# A nanobody against ribosomal protein bS6

The nanobody (VHH) described here covered one face of the β-sheet of bS6, a protein of the small ribosomal subunit, in this case from Chloroflexota. That surface combined nonpolar and aromatic side chains with an acidic patch on one side and a loop on the other. All structures and binding effects below were computed, and none was measured.

Target sequence: MRHYELTYIIASDVDEEAFNKALAQVQQWVEELGGRITETHRWGRRKLAYQIREYTEGHYVTQQLELPPQATKALERNLRLYVPIIRYLLVRADE

Starting nanobody: DVQLVESGGGLVQPGGSLRLSCAASESDFSLDIWAWYRQGPGEQRELVAVITSRGNTAYADSVKGRFTISRDNAKNMVYLLMSNLRPEDTAVYYCNRWFLSPWGQGTQVTVSS

The predicted pose of the binder on its target:
Amino acid sequence: MRHYELTYIIASDVDEEAFNKALAQVQQWVEELGGRITETHRWGRRKLAYQIREYTEGHYVTQQLELPPQATKALERNLRLYVPIIRYLLVRADE
Amino acid sequence: DVQLVESGGGLVQPGGSLRLSCAASESDFSLDIWAWYRQGPGEQRELVAVITSRGNTAYADSVKGRFTISRDNAKNMVYLLMSNLRPEDTAVYYCNRWFLSPWGQGTQVTVSS
Repeated sequence: MRHYELTYIIASDVDEEAFNKALAQVQQWVEELGGRITETHRWGRRKLAYQIREYTEGHYVTQQLELPPQATKALERNLRLYVPIIRYLLVRADE
Repeated sequence: DVQLVESGGGLVQPGGSLRLSCAASESDFSLDIWAWYRQGPGEQRELVAVITSRGNTAYADSVKGRFTISRDNAKNMVYLLMSNLRPEDTAVYYCNRWFLSPWGQGTQVTVSS
């Protein structure tokens, strides 16, 4: 198990139900890959550095993860293919 | 909105070193994820280094082992120490919170003999 910080941007045009579904989907992937989410920080809606698809804003979420290091590629692939998440950043924590 | 001032660029010979500085005027500095980007001639802006609110770092493969990002939360400063510079590192360097606007003017780094 290693610690990671995962930040992702959810499309600004989702409603509350779709937003919560996106959070639940990320949690499910982490758990299916043998990990767990230990903290969640919701930044709220923020203006993006540049437009991604049709979005100029997005919902920022940062989560602290424990995840087997061999599972990070699978998590990143899931994040990359999931339409409601328009960008992500996964950084290994040095603890 | 944040004000961003990059500095420390200049002309340097291959193999040389520079330290870039980024002054930020935002009150939430310590909570943000900070990054350095660069844009070479005719190139798209690329992420070079990132430092999280907890101080964890990641780097582009092209600079790994040569560049070091750091932050000073007390001074609202972000730094990029660049070592063993190469001509391909020539670019305008920008700091920003990860993937947020607005952008500063950047600071020019030129690596040439």

Residues are numbered sequentially along each chain, without an antibody numbering scheme. Each round mutated the parent, meaning the best design up to that point, and was compared with it. Every mutation was in the nanobody.

## CDR3 and the target loop

Round 1 combined Ile33Val in CDR1 with Phe99Leu in CDR3, and computed binding was essentially unchanged. Ile33 had rested against the target's Thr7, whereas the shorter valine only grazed Thr7 and Leu89. Leu99 kept the phenylalanine's contacts with target Ile9, Tyr50 and Arg87 and its backbone hydrogen bond with Ala49, but lost the contact with Ile52 and the hydrogen bond to Tyr60. The starting design remained the parent.

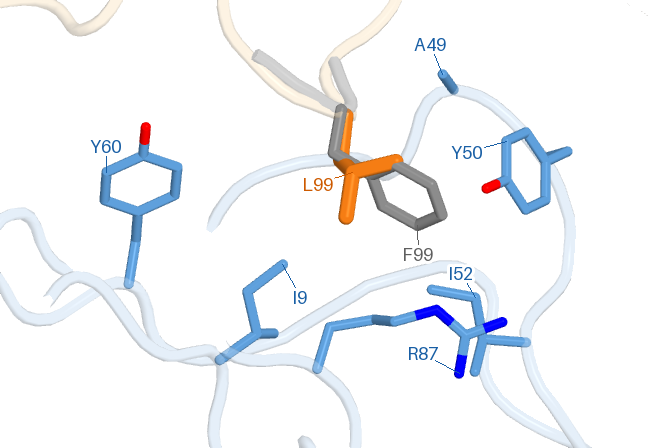
Phe99Leu beside target Ile9, Ala49, Tyr50, Ile52, Tyr60 and Arg87, with the old side chain in gray, the new one in orange and target residues in blue. Only one of the repeated predictions is pictured each time, with dashes for its possible hydrogen bonds; only those that persist from model to model count as bonds in the text.

Round 2 made Phe99Leu alone, and the variant was predicted to bind more tightly. Leucine again gave up target Ile52, but this time its backbone held the hydrogen bonds to both Ala49 and Tyr60. Nearby, the nanobody's Ser101 came against target Lys47, and framework Trp103 gained a contact with Tyr50 and a hydrogen bond to the Ala49 backbone. The smaller side chain may have let this segment settle against the loop, and the comparison suggested that Ile33Val had cancelled the benefit in round 1. This variant became the parent.

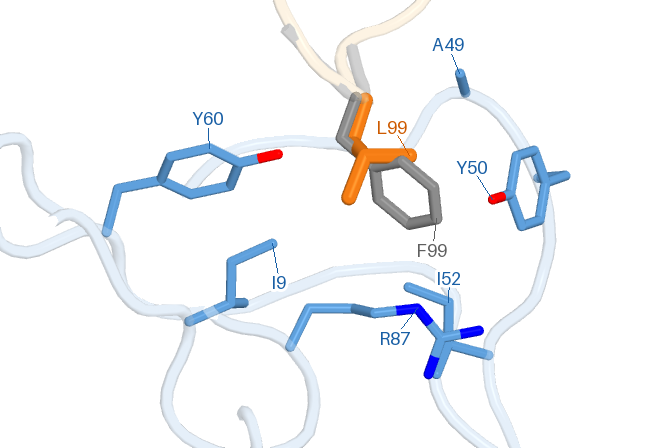
Phe99Leu with target Ile9, Ala49, Tyr50, Ile52, Tyr60 and Arg87.

## CDR2 and the sheet around target Glu5

Round 3 introduced Thr52Arg and Asn56Trp, and computed binding fell sharply. In the parent, both residues had hydrogen-bonded to target Glu5. Thr52 had also lain against Val91, while Asn56 touched Ala93 and bonded to the Asp94 backbone. The variant could not be placed reliably on the target. Two bulky replacements may have crowded this polar cluster, though their effects could not be separated.

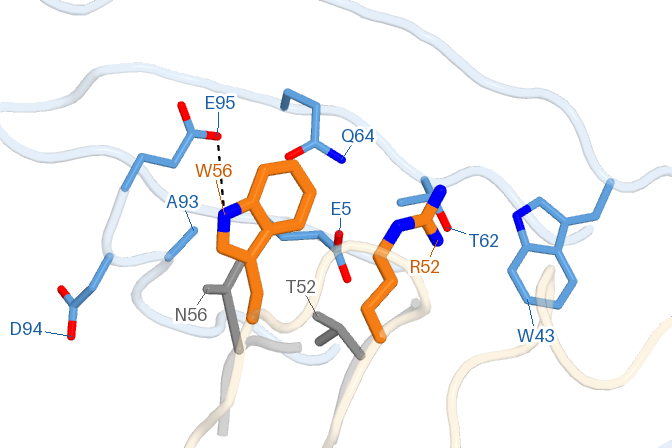
Thr52Arg and Asn56Trp near target Glu5, Trp43, Thr62, Gln64, Ala93 and Asp94.

With Val50Ser in round 4, the nanobody was predicted to bind far more weakly, and its position on the target became uncertain. Val50 had made a nonpolar contact with target Leu89. Serine is smaller and polar, so it probably covered that leucine poorly and offered a hydroxyl where a hydrocarbon was better suited.

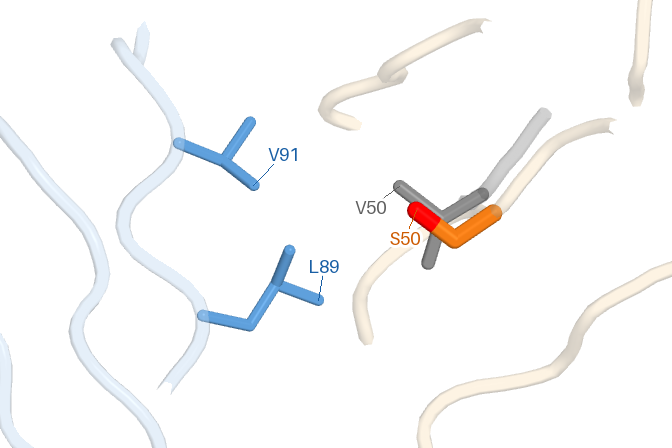
Val50Ser with target Leu89 and Val91.

Round 5 paired Arg54Thr with Thr57Val, and computed binding went down. Arg54 had formed a salt bridge with target Glu39 and leaned against Gln64. Threonine replaced these with a hydrogen bond to Glu5. Position 57 just brushed target Val91 and Arg92 with either side chain, making the lost salt bridge the likelier cause, although neither mutation was tested alone.

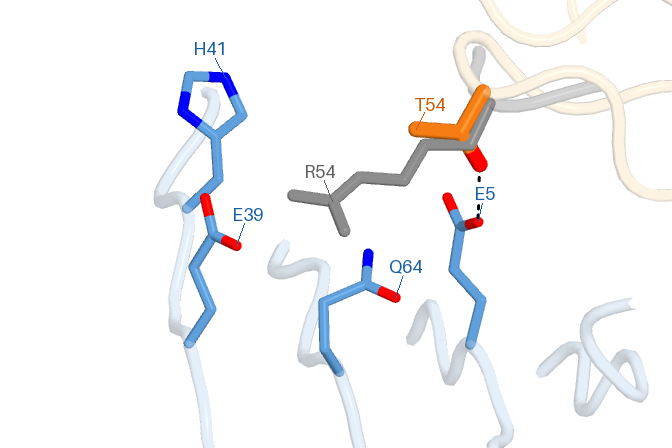
Arg54Thr near target Glu5, Glu39, His41 and Gln64.

Arg54Glu and Asn56Tyr, made together in round 6, gave a variant predicted to bind more weakly. Glu54 lost the salt bridge and brought a negative charge to an acidic patch, making only slight contact with target Glu5 and Gln64. Tyr56 spread over Glu5, Val91, Arg92 and Ala93 but lacked the asparagine's hydrogen bonds. Ser101 also lost its packing against target Lys47. The broader aromatic contact apparently did not offset these losses.

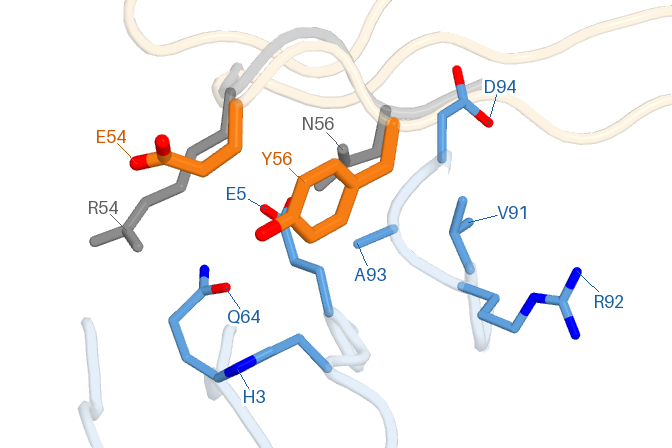
Arg54Glu and Asn56Tyr with target Glu5, Gln64, Val91, Arg92, Ala93 and Asp94.

Round 7 tested Arg54Gln by itself, and computed binding dropped. The neutral glutamine made no salt bridge with target Glu39 and only skimmed Glu5 and Gln64, while Ser101 again stopped packing against Lys47. A fairly long polar side chain thus seemed insufficient without the positive charge.

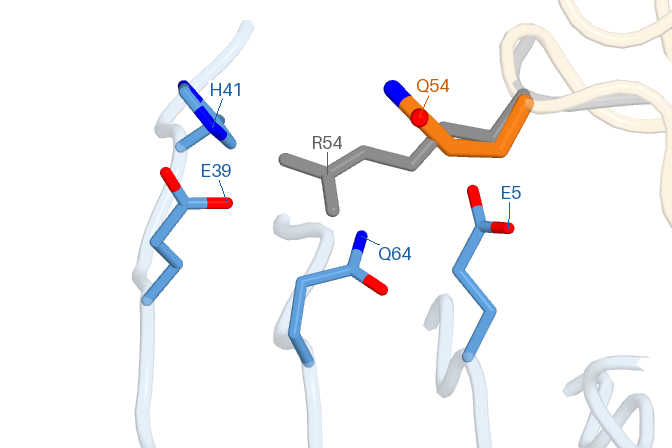
Arg54Gln near target Glu5, Glu39, His41 and Gln64.

In round 8, Thr52His was predicted to bind much more weakly, and no dependable model of the complex emerged. Threonine had supplied a hydroxyl for target Glu5 and a compact surface against Val91. Histidine can also form hydrogen bonds, but its ring probably could not serve both neighbors in the same space.

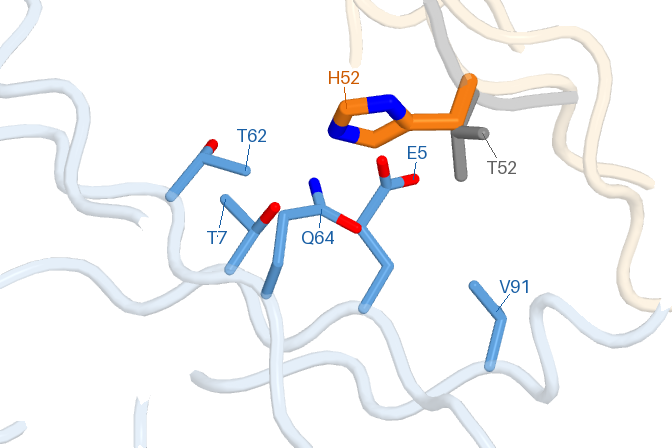
Thr52His among target Glu5, Thr7, Thr62, Gln64 and Val91.

Round 9 combined Thr52Ser with Ser101Met in CDR3, and computed binding went down steeply. Serine retained the hydroxyl at position 52 but lacked the methyl group that may have helped seat threonine against target Glu5 and Val91. Ser101 had touched target Lys47 and shared a backbone hydrogen bond with it. The variant's binding geometry was too uncertain to show what became of these contacts, and the loss could not be assigned to either mutation.

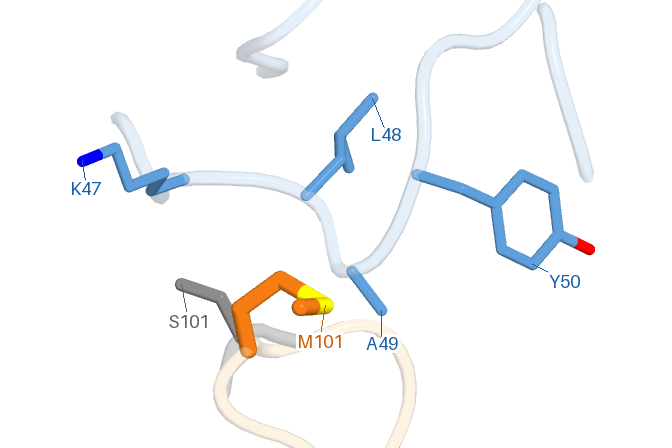
Ser101Met, with the variant laid onto the parent's pose, beside target Lys47, Leu48, Ala49 and Tyr50.

Arg54Asn, in round 10, was predicted to bind more weakly. Asparagine lay against target Glu5 and hydrogen-bonded to it, but the contacts with Glu39 and Gln64 were gone. A neutral bond to one glutamate appeared to be worth less than a salt bridge to the other.

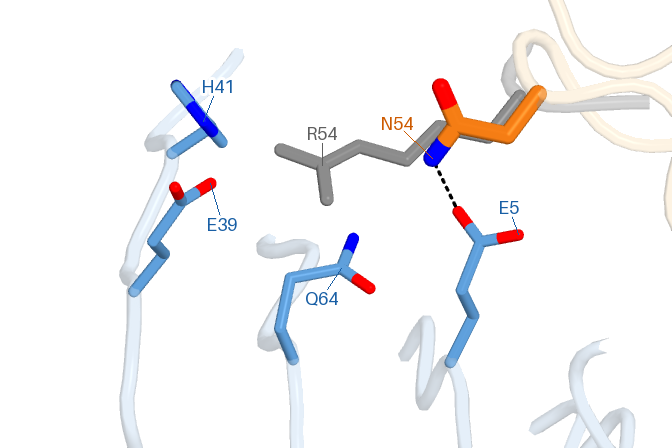
Arg54Asn near target Glu5, Glu39, His41 and Gln64.

Round 11 made Thr57Gly, which lowered computed binding. Thr57 had only lightly touched target Val91 and Arg92, and glycine made no lasting contact, but the effects spread further. Ser53 gained hydrogen bonds to target Glu5, and Ser101 gained one to the Leu48 backbone. Meanwhile, Asn56 lost its bond to Glu5, Trp98 its packing with Tyr60, and Ser101 its packing with Lys47. Glycine's flexibility may have loosened CDR2 and shifted the nanobody on the sheet.

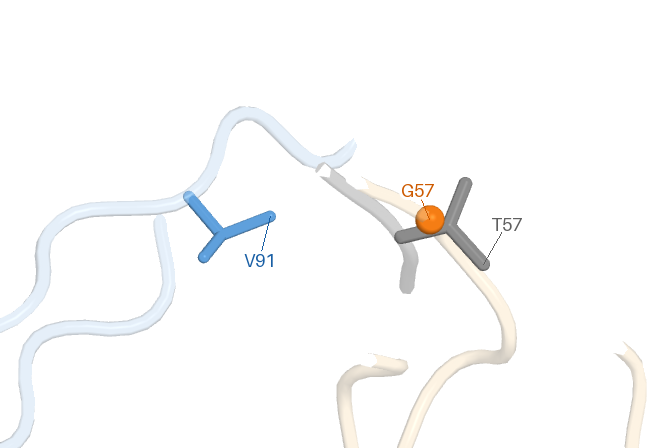
Thr57Gly beside target Val91.

## CDR3 and the center of the sheet

Round 12 brought together Trp98Ile and Ser101Asp, and the variant was predicted to bind far more weakly, with no trustworthy placement on the target. Trp98 had covered target Thr7, Ile9, Tyr60, Arg87, Tyr88 and Leu89, and its backbone had bonded to Tyr60. Isoleucine was unlikely to fill so broad a site. Aspartate at 101 might have been expected to suit target Lys47, but its own effect could not be read from this pair.

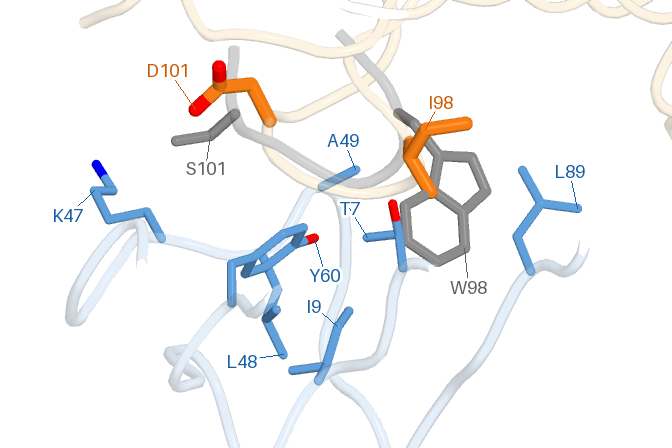
Trp98Ile and Ser101Asp with target Thr7, Ile9, Lys47, Leu48, Ala49, Tyr60 and Leu89.

After Leu100Val in round 13, computed binding stayed about level. Leucine had touched target Arg46 and Tyr60, and the shorter valine kept only Tyr60. The extra reach toward Arg46 therefore seemed to contribute little. The round 2 design remained the parent.

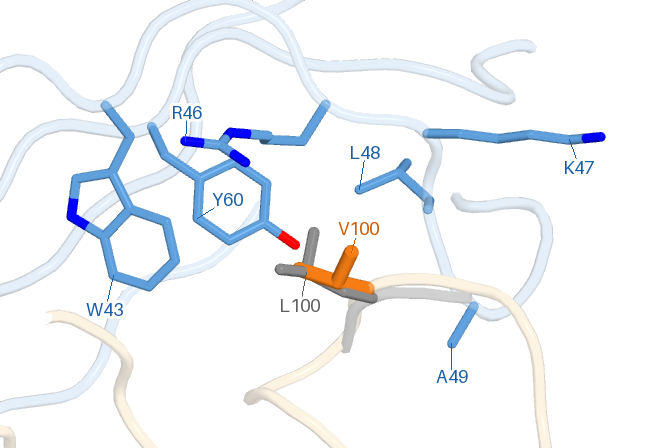
Leu100Val near target Trp43, Arg46, Lys47, Leu48, Ala49 and Tyr60.

Round 14 combined Arg54His in CDR2 with Trp98Phe, and computed binding declined. His54 rested on target Glu5 and hydrogen-bonded to it, in place of the Glu39 salt bridge and the Gln64 contact. Phe98 kept Thr7, Leu89 and the backbone bond to Tyr60, but no longer packed against Ile9, Tyr60, Arg87 or Tyr88. Either the missing salt bridge or the smaller ring could have accounted for the decline.

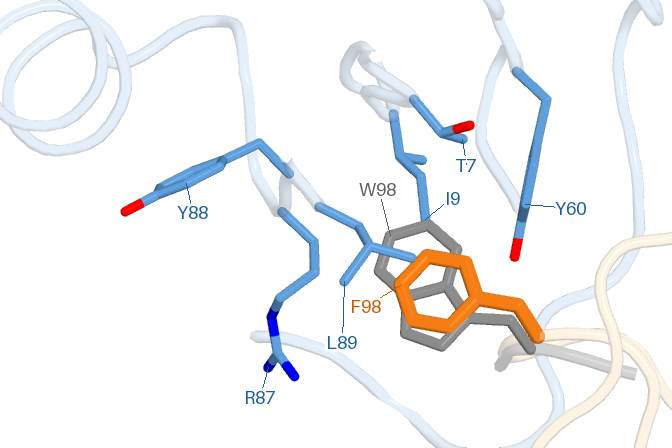
Trp98Phe with target Thr7, Ile9, Tyr60, Arg87, Tyr88 and Leu89.

## The rim of the interface

Round 15 introduced Asp32Glu in CDR1 and Ala58Leu in CDR2, and the variant was predicted to bind more tightly. Asp32 had made no consistent contact with the target, whereas glutamate, longer by one methylene, formed a salt bridge with Arg46. Leu58 met target Val91 as alanine had, presumably with more nonpolar surface. The gain came even though Ser101 lost its packing with Lys47, and Trp103 lost its Tyr50 contact and its bond to Ala49. Neither mutation could be credited alone, and both were carried into the new parent.

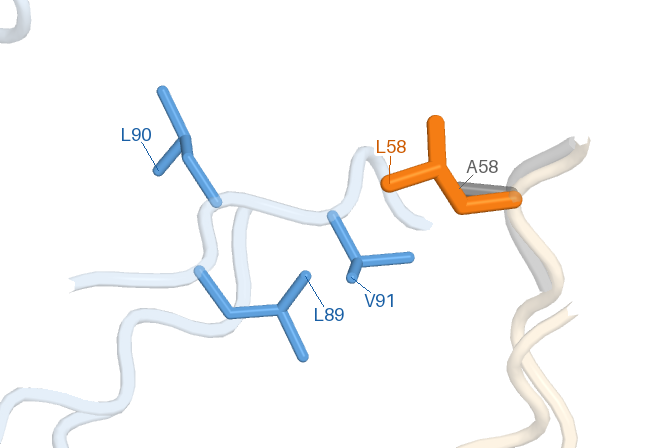
Ala58Leu beside target Leu89, Leu90 and Val91.

In round 16, Arg54Ser sent computed binding down. Serine hydrogen-bonded to target Glu5, but gave up the arginine's packing against Glu5 and Gln64 and its salt bridge with Glu39. Every replacement tried at this position had lost that bridge, which pointed to a need for both reach and positive charge.

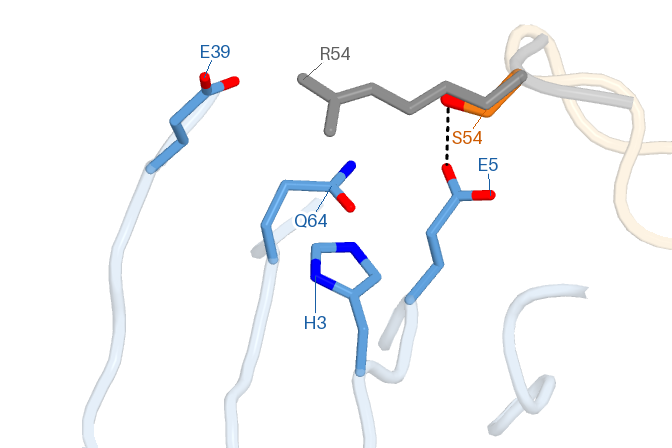
Arg54Ser near target His3, Glu5, Glu39 and Gln64.

Round 17 paired Ser53Ala in CDR2 with Ser101Tyr in CDR3, and computed binding went up. Ser53 had been in only marginal contact with target Glu5, and alanine had no persistent partner. Tyr101 kept the backbone hydrogen bond with target Lys47 and added packing against it, while giving up the serine's bond to the Leu48 backbone. Trp103 regained its hydrogen bond to Ala49. An aromatic ring can lie favorably along a lysine side chain, which may have helped, although Ser53Ala could also have contributed. Both mutations were kept.

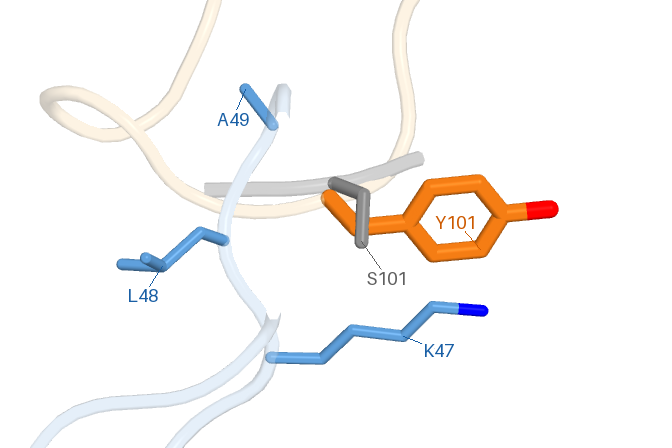
Ser101Tyr with target Lys47, Leu48 and Ala49.

## The whole interface

The round 17 design was the best overall, carrying Asp32Glu, Ser53Ala, Ala58Leu, Phe99Leu and Ser101Tyr. It was predicted to bind far more tightly than the starting nanobody, with moderate confidence in the modelled interface.

Final nanobody: DVQLVESGGGLVQPGGSLRLSCAASESDFSLEIWAWYRQGPGEQRELVAVITARGNTLYADSVKGRFTISRDNAKNMVYLLMSNLRPEDTAVYYCNRWLLYPWGQGTQVTVSS

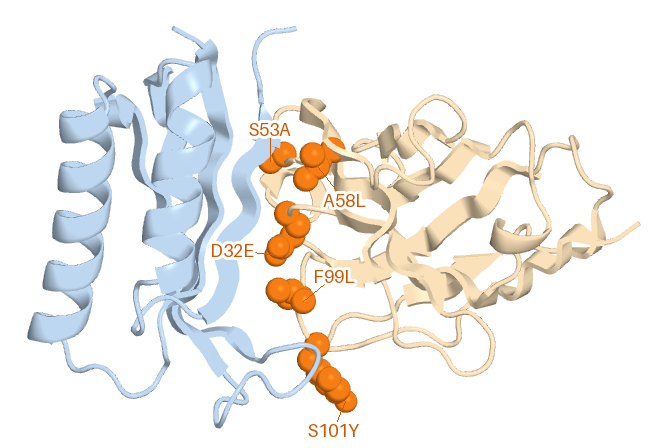
The final complex, with the target in pale blue, the nanobody in pale orange and the side chains that differ from the start as orange spheres.

The predictions favored a binder with a broad aromatic side chain, here Trp98, over the center of the target's sheet, and nonpolar residues at 33 and 50 against target Thr7 and Leu89. Along the target loop, they preferred leucine to phenylalanine at 99, with backbone hydrogen bonds to Ala49 and Tyr60. Position 100 accepted leucine or valine.

At the acidic patch, the predictions favored compact hydrogen-bonding residues, Thr52 and Asn56, facing target Glu5, and the long, positive Arg54 reaching Glu39. At the rim, the best design placed Glu32 by target Arg46, Leu58 on Val91 and Tyr101 against Lys47, though each of these was supported only as part of a pair.

The changes to avoid, on these predictions, were losing the charge at 54, adding bulk at 52, putting a small polar residue at 50 and introducing glycine at 57. Shrinking the side chain at 33 or 98 also looked unfavorable, on less direct evidence.